Researcher: A loop leucine, touched by both antibody chains, marks this site on a Brevundimonas phospholipase.

The target is: MAKTIRIAAFGAAMLLAAPAFAQDGATADLVRCRATADDAARLACYDAAVTAFETARAQGEVVVLSRSEVAETQRRSFGFDLNVLNPFNGDDRPVELESLDGTLARARQAGGKWTVVLQDGSTWKQLDNATPYFRTAAGTPVHIRRATLGSYLMTIGGAAPLRVRRENP

The starting Fv is: VH: EVQLLESGGGLVQPGGSLRLSCAASGFTFSDYTMAWVRQAPGKGLEWVSLLRVEGGKTYYADSVKGRFTISRDNSKNTLFLQMNRLRVEDTAVYFCVRELPDIDNVFDLWGRGTLVTVSS VL: DIQMTQSPSTLSASVGDRVTMTCRASQTISSFLAWYQQKPGKAPKLLIYQASYLESGIPSRFSGSGSGTEFTLTISSLQPDDVATYYCQQNAEGITFGLGTKVEIK

The predicted pose of the binder on its target:
Amino acid sequence: MAKTIRIAAFGAAMLLAAPAFAQDGATADLVRCRATADDAARLACYDAAVTAFETARAQGEVVVLSRSEVAETQRRSFGFDLNVLNPFNGDDRPVELESLDGTLARARQAGGKWTVVLQDGSTWKQLDNATPYFRTAAGTPVHIRRATLGSYLMTIGGAAPLRVRRENP
Amino acid sequence: EVQLLESGGGLVQPGGSLRLSCAASGFTFSDYTMAWVRQAPGKGLEWVSLLRVEGGKTYYADSVKGRFTISRDNSKNTLFLQMNRLRVEDTAVYFCVRELPDIDNVFDLWGRGTLVTVSS
Amino acid sequence: DIQMTQSPSTLSASVGDRVTMTCRASQTISSFLAWYQQKPGKAPKLLIYQASYLESGIPSRFSGSGSGTEFTLTISSLQPDDVATYYCQQNAEGITFGLGTKVEIK
């Protein structure tokens, strides 16, 4: 207790660091450093902030993604029971795609069930007993939507929908 | 034998709370999406809530969203429904249900139900 | 929301009669429809899923048909054990039940 209290007394530097994380965590210090007027102090601020950012990245606390990489991540995660955050909508709550459009690469039927591969490489397996009639030609339009309770419906070339689940590659 | 058994129903005043439990046996509970369906006395069936398989998302009917919480304990093979801020309109028999494998949102196993009465 | 309308609300028939009841969806649900039987004081029991697939253990006198917006449950030869209320349920977009058809013996 006495040693912890003495360490906590000069923990004032740690309290200053906590407010710096309020905006976006590991990158808040970089933005703050720009306001430092003295060139030498600003350089030292940047050096420390970059080190902290690199450490956070190495520990997996920060992931840096462009808008196109976020969209690709949302597309790759579509069809799995995962939450995906979209940092560009200004809302920290999970954002999930409602639908995905693609084109058929190939379709194969085994045991009365379809396995469908899209041009983007995603593989979808039919779960239900639907028997839609469609052409298996590559390039056929495919639409997949999320139903309100987290299931997925696939429509190929305007045929009757299939209940599907995404298969791991 | 495969079964679901609800408990925790009873009489509660408006604004009160109640927690329903559903004990599952005879199947691998953690592999299934589970749900609650209710039936007001002399009325039809109404879906209440759904909890997708392990680590899965929760879903609620608009009439109960923000008041009810579905959860599960796979180590005890038990599904729960926490019901808060109860209303007279919540009076019903509550059924625990299991989703039919590979056919989403259709229920092949039903419990006997437990009656919840919300009355002053 | 998809609304499910069942008709008739009550149906009386004799033992051995062919019984037909209908379920209409407010929009297309393809074949994503289930039928349940509920006897008085009991829980519902799944009869049919995917419009026409008979659940395991259900007598073959029950059959389902239809797609799109119109669906039919048929009992080929009504038995005393079939006195119940029958509910349809769509599973294309969430979960919505019809109000039921009550089947009685004359």

Modeller: That is Leu149. Antibody residues carry HC or LC, for heavy or light chain, and are numbered sequentially along each; unprefixed residues are the target's. All structures and binding effects here are computed, not measured.

Researcher: What does HC p.Lys57Gln do?

Modeller: Predicted binding is about unchanged, so the start remains the reference, our best design so far. This CDR-H2 position loses a salt bridge with Glu96, escapes the like charge of Arg146 and settles against Asp81. Those effects may cancel.

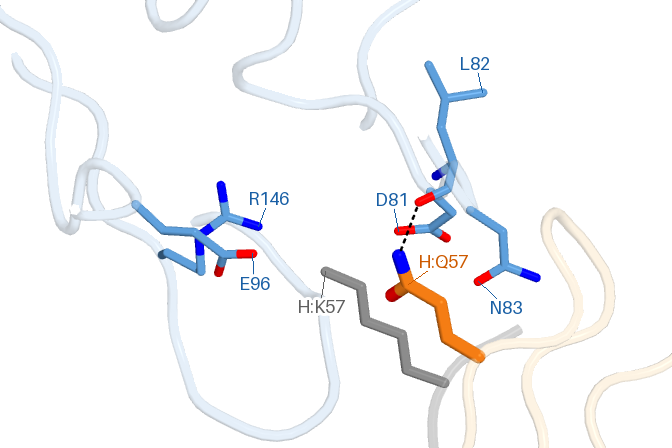
HC p.Lys57Gln near Asp81, Glu96 and Arg146, with the old side chain gray, the new orange and target residues blue. These views use one predicted model apiece and draw its polar contacts as dashes; only those that persist from model to model count as bonds in the text.

Researcher: And HC p.Asp104Asn?

Modeller: Computed binding goes down sharply. The CDR-H3 aspartate lies against Ser151 and Arg163 and pairs with Arg165; asparagine yields no reliable pose. The charge may matter in this particular setting.

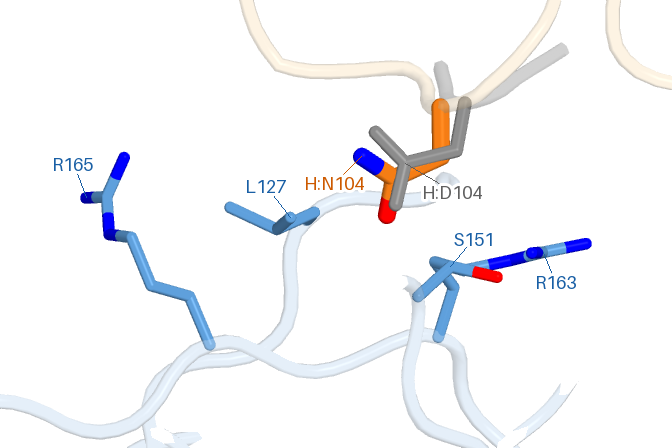
HC p.Asp104Asn beside Ser151, Arg163 and Arg165.

Researcher: What about LC p.Ala92Tyr?

Modeller: It is predicted to stabilize the complex and becomes the reference. Alanine in CDR-L3 only grazes the target, whereas tyrosine rests on Leu153, probably covering more nonpolar surface. HC Asp102 also gains contact with Leu127 and a salt bridge to Arg165.

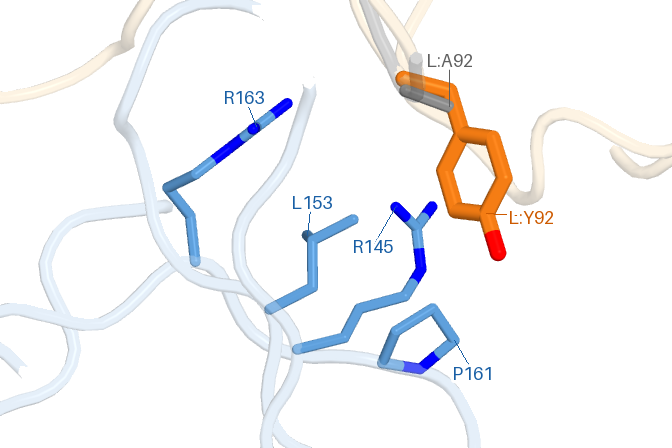
LC p.Ala92Tyr near Arg145, Leu153 and Arg163.

Researcher: Suppose HC p.Tyr59Thr comes with LC p.Tyr49Thr, p.Tyr92Glu and p.Gly94Ile?

Modeller: Predicted binding is much weaker. In the reference, HC Tyr59 covers Thr148 and Leu149, LC Tyr49 skims Asn129, LC Tyr92 meets Leu153, and the LC Gly94 backbone hydrogen-bonds to Thr148. The variant cannot be placed confidently, and no single mutation can be blamed.

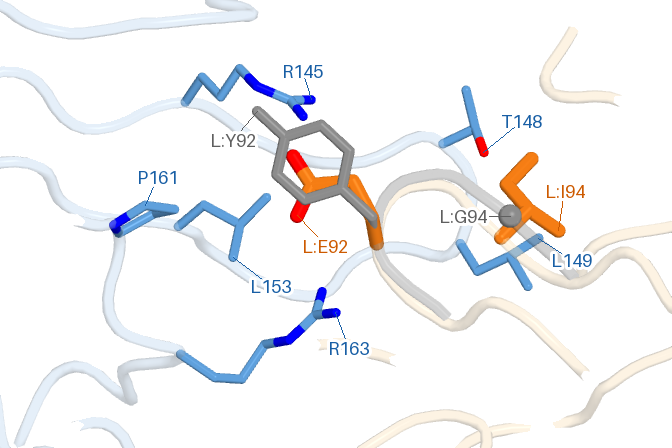
LC p.Tyr92Glu and p.Gly94Ile, laid onto the reference pose near Thr148, Leu149 and Leu153.

Researcher: How does LC p.Asn91Leu fare?

Modeller: It is predicted to impair binding. The backbone hydrogen bond to Arg163 survives, but HC Asp102 leaves Leu127 and Arg165, and HC Asn105 leaves Leu149. This CDR-L3 side chain may help position CDR-H3.

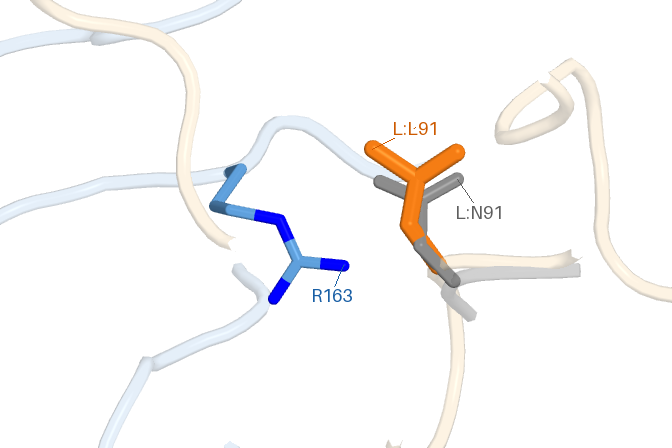
LC p.Asn91Leu beside Arg163.

Researcher: And HC p.Leu50Asn, p.Gly56Tyr and p.Tyr59Glu with LC p.Tyr53Asn?

Modeller: They are predicted to destabilize the complex greatly, leaving no dependable pose. In the reference, HC Tyr59 and, faintly, HC Leu50 touch Leu149, HC Gly56 has no steady partner, and LC Tyr53 hydrogen-bonds to the Asn129 backbone. Polar replacements may suit Leu149 poorly, though the effects cannot be separated.

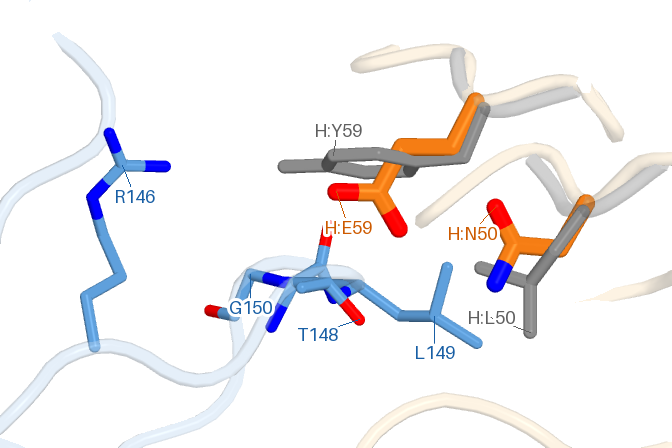
HC p.Tyr59Glu and p.Leu50Asn, laid onto the reference pose near Thr148 and Leu149.

Researcher: What happens with LC p.Tyr49Ala?

Modeller: Computed binding goes down. This framework tyrosine only brushes Asn129, yet with alanine that touch disappears, as do HC Asp102's contacts with Leu127 and Arg165. The ring may support neighbouring loops.

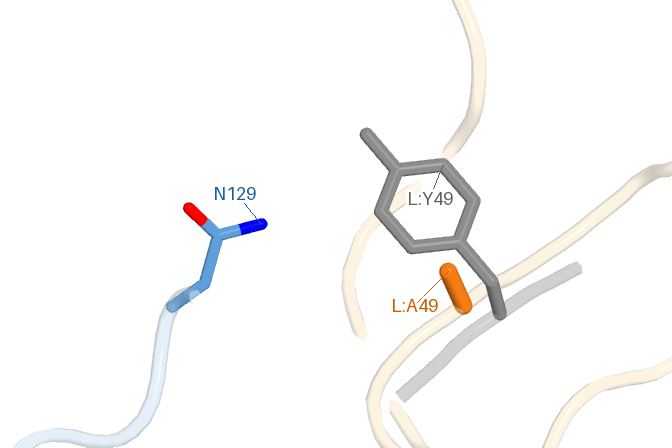
LC p.Tyr49Ala near Asn129.

Researcher: How about HC p.Ile103Glu with LC p.Ser30Tyr, p.Gln50Leu and p.Gly94Ile?

Modeller: Predicted binding is weaker. LC Tyr30 adds contact with Ala160, LC Leu50 trades Asp128 for Ala130, and LC Ile94 meets Thr148 and Leu149 without glycine's backbone hydrogen bond. HC Glu103 replaces packing against Asp128 with a like charge, one plausible cost. HC Asp102 also swaps Leu127 and Arg165 for Lys113, and HC Asn105 loses Leu149.

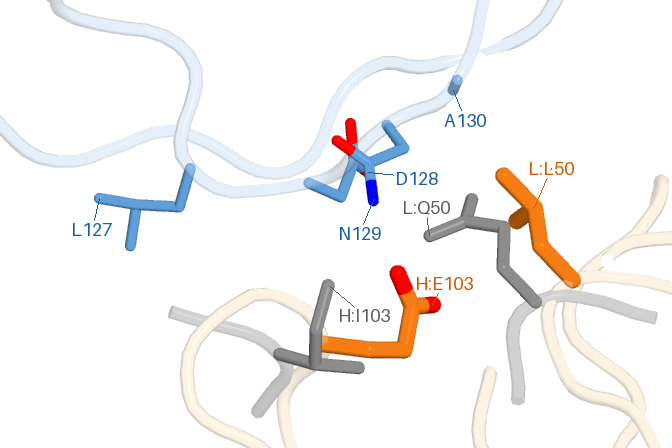
LC p.Gln50Leu and HC p.Ile103Glu near Asp128, Asn129 and Ala130.

Researcher: And HC p.Ile103Asn with HC p.Asn105Leu?

Modeller: The pair is predicted to improve binding and joins the reference. HC Asn103 gives up isoleucine's contact with Asp128, while HC Leu105 keeps Leu149, plausibly as a better hydrophobic match. HC Arg52 and HC Asp104 gain hydrogen bonds to Ser151, and the latter pairs with Arg163, although HC Glu54 and HC Asp102 lose salt bridges to Arg165. Neither mutation can take sole credit.

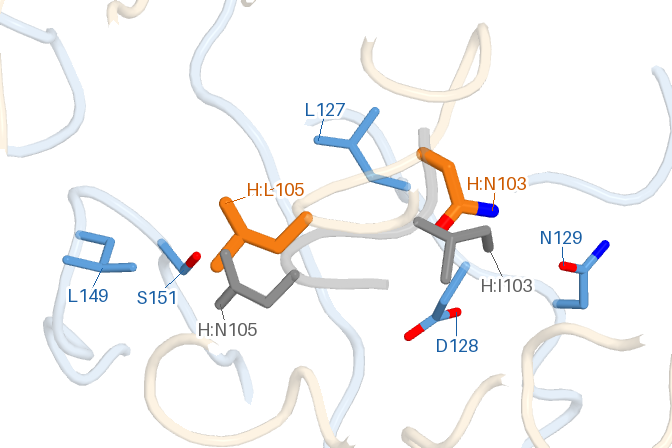
HC p.Asn105Leu and p.Ile103Asn near Asp128, Leu149 and Ser151.

Researcher: What of HC p.Asn103Met with LC p.Ser30Ala, p.Glu55Gln and p.Tyr92Ala?

Modeller: Computed binding holds roughly level, and the reference stays. LC Ala92 largely withdraws from Leu153, and LC Phe32 from Asp128. Perhaps in compensation, HC Met103 rests on Asp128 and LC Gln50 hydrogen-bonds to it. LC Ala30 retains Pro161, and LC position 55 has no steady contact either way.

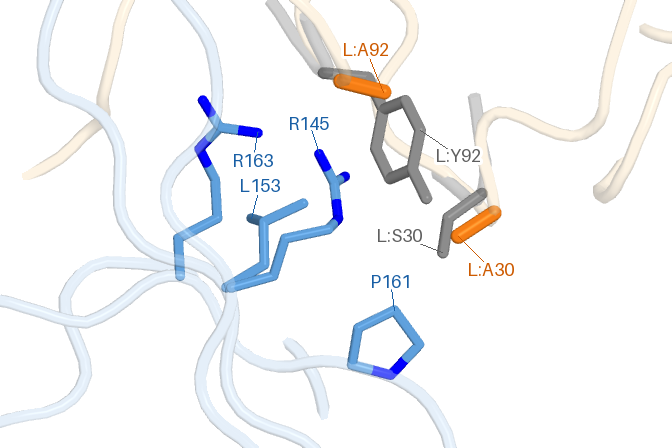
LC p.Tyr92Ala and p.Ser30Ala near Leu153 and Pro161.

Researcher: And HC p.Glu54Asp, p.Gly55Asn and p.Asp104Gln with LC p.Ser31Thr?

Modeller: Predicted binding is stronger, making this design the reference. HC Gln104 stays against Arg163 but loses that salt bridge and the hydrogen bond to Ser151, so an acid there is not essential. HC Asp54 now pairs with Arg165, possibly supplying the charge from CDR-H2 instead, and HC Asn103 engages Asp128 and Asn129. HC Asn55 merely grazes Asp81, and LC Thr31 has no steady partner. The gain belongs to the set.

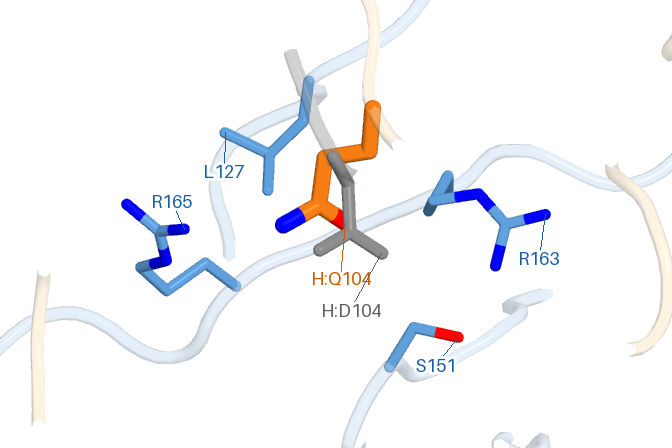
HC p.Asp104Gln beside Ser151, Arg163 and Arg165.

Researcher: What does LC p.Glu93Ala do?

Modeller: It is predicted to impair binding severely, with no trustworthy pose. The CDR-L3 glutamate forms a salt bridge with Arg145, lies against Ala147 and hydrogen-bonds to the Thr148 backbone. A methyl group presumably cannot replace that anchor.

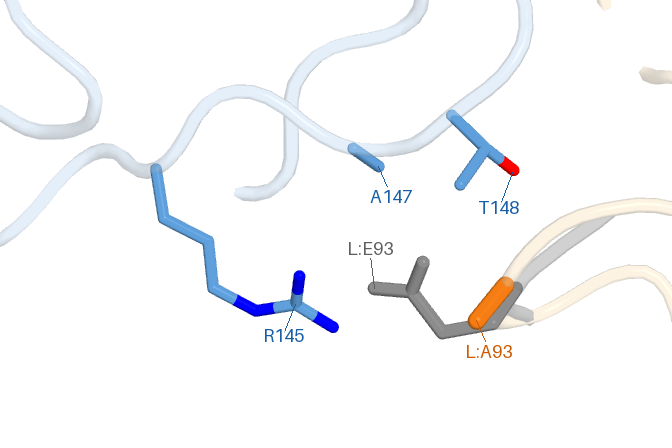
LC p.Glu93Ala near Arg145, Ala147 and Thr148.

Researcher: What about just HC p.Asn103Met and LC p.Tyr92Ala?

Modeller: Computed binding goes down. HC Met103 touches Leu127, giving up Asp128 and the hydrogen bond to Asn129. LC Ala92 loses close contact with Leu153 and the hydrogen bonds tyrosine now makes to Arg145 and, through its backbone, Arg163. Both replaced residues do more in this reference, which may explain why the earlier design containing these mutations holds level.

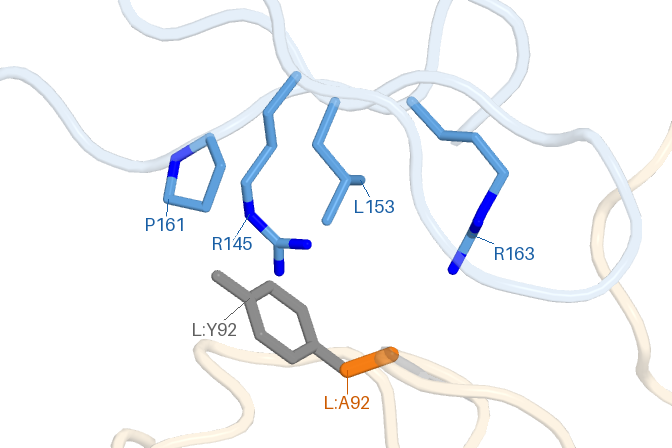
LC p.Tyr92Ala near Arg145, Leu153 and Arg163.

Researcher: And LC p.Glu93Pro?

Modeller: Predicted binding is far weaker, and the pose is uncertain. Like alanine, proline cannot pair with Arg145, suggesting that losing glutamate is the shared cause.

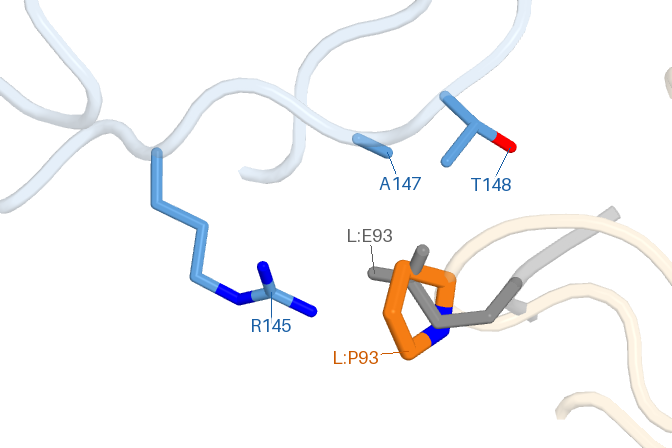
LC p.Glu93Pro near Arg145, Ala147 and Thr148.

Researcher: How does LC p.Tyr49Pro fare?

Modeller: It is predicted to destabilize the complex. Tyrosine now sits against Asn129, which proline scarcely reaches. LC Gln50 gains a hydrogen bond to Asp128, but HC Asp54 loses its salt bridge to Arg165. As with alanine, removing the ring seems to shift the wider interface.

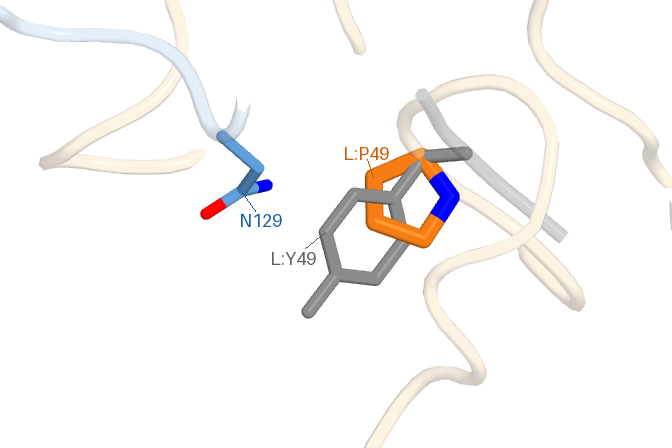
LC p.Tyr49Pro near Asn129.

Researcher: Which design is best overall?

Modeller: The current reference, with predicted binding far stronger than at the start. It carries HC p.Glu54Asp, p.Gly55Asn, p.Ile103Asn, p.Asp104Gln and p.Asn105Leu, plus LC p.Ser31Thr and p.Ala92Tyr.

Its sequence is: VH: EVQLLESGGGLVQPGGSLRLSCAASGFTFSDYTMAWVRQAPGKGLEWVSLLRVDNGKTYYADSVKGRFTISRDNSKNTLFLQMNRLRVEDTAVYFCVRELPDNQLVFDLWGRGTLVTVSS VL: DIQMTQSPSTLSASVGDRVTMTCRASQTISTFLAWYQQKPGKAPKLLIYQASYLESGIPSRFSGSGSGTEFTLTISSLQPDDVATYYCQQNYEGITFGLGTKVEIK

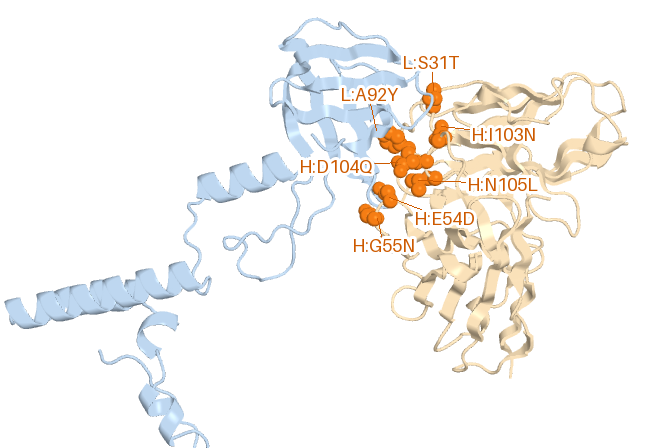
The final complex, with the target pale blue, the binder pale orange and side chains that differ from the start as orange spheres.

Researcher: So what does this target want?

Modeller: The predictions favor glutamate at LC 93 facing Arg145, tyrosine at LC 92 over Leu153, tyrosine at LC 49 beside Asn129, and asparagine over leucine at LC 91. Less certainly, because the evidence comes largely from combined mutations, they favor nonpolar surfaces around Leu149, including HC Tyr59 and HC Leu105, and an acid such as HC Asp54 near Arg165. At HC 104, glutamine is accepted within the set that includes HC Asp54, while asparagine alone is strongly disfavored. Designs with polar replacements around Leu149, isoleucine at LC 94 or an acid at HC 103 facing Asp128 all have weaker predicted binding, so those are provisionally worth avoiding.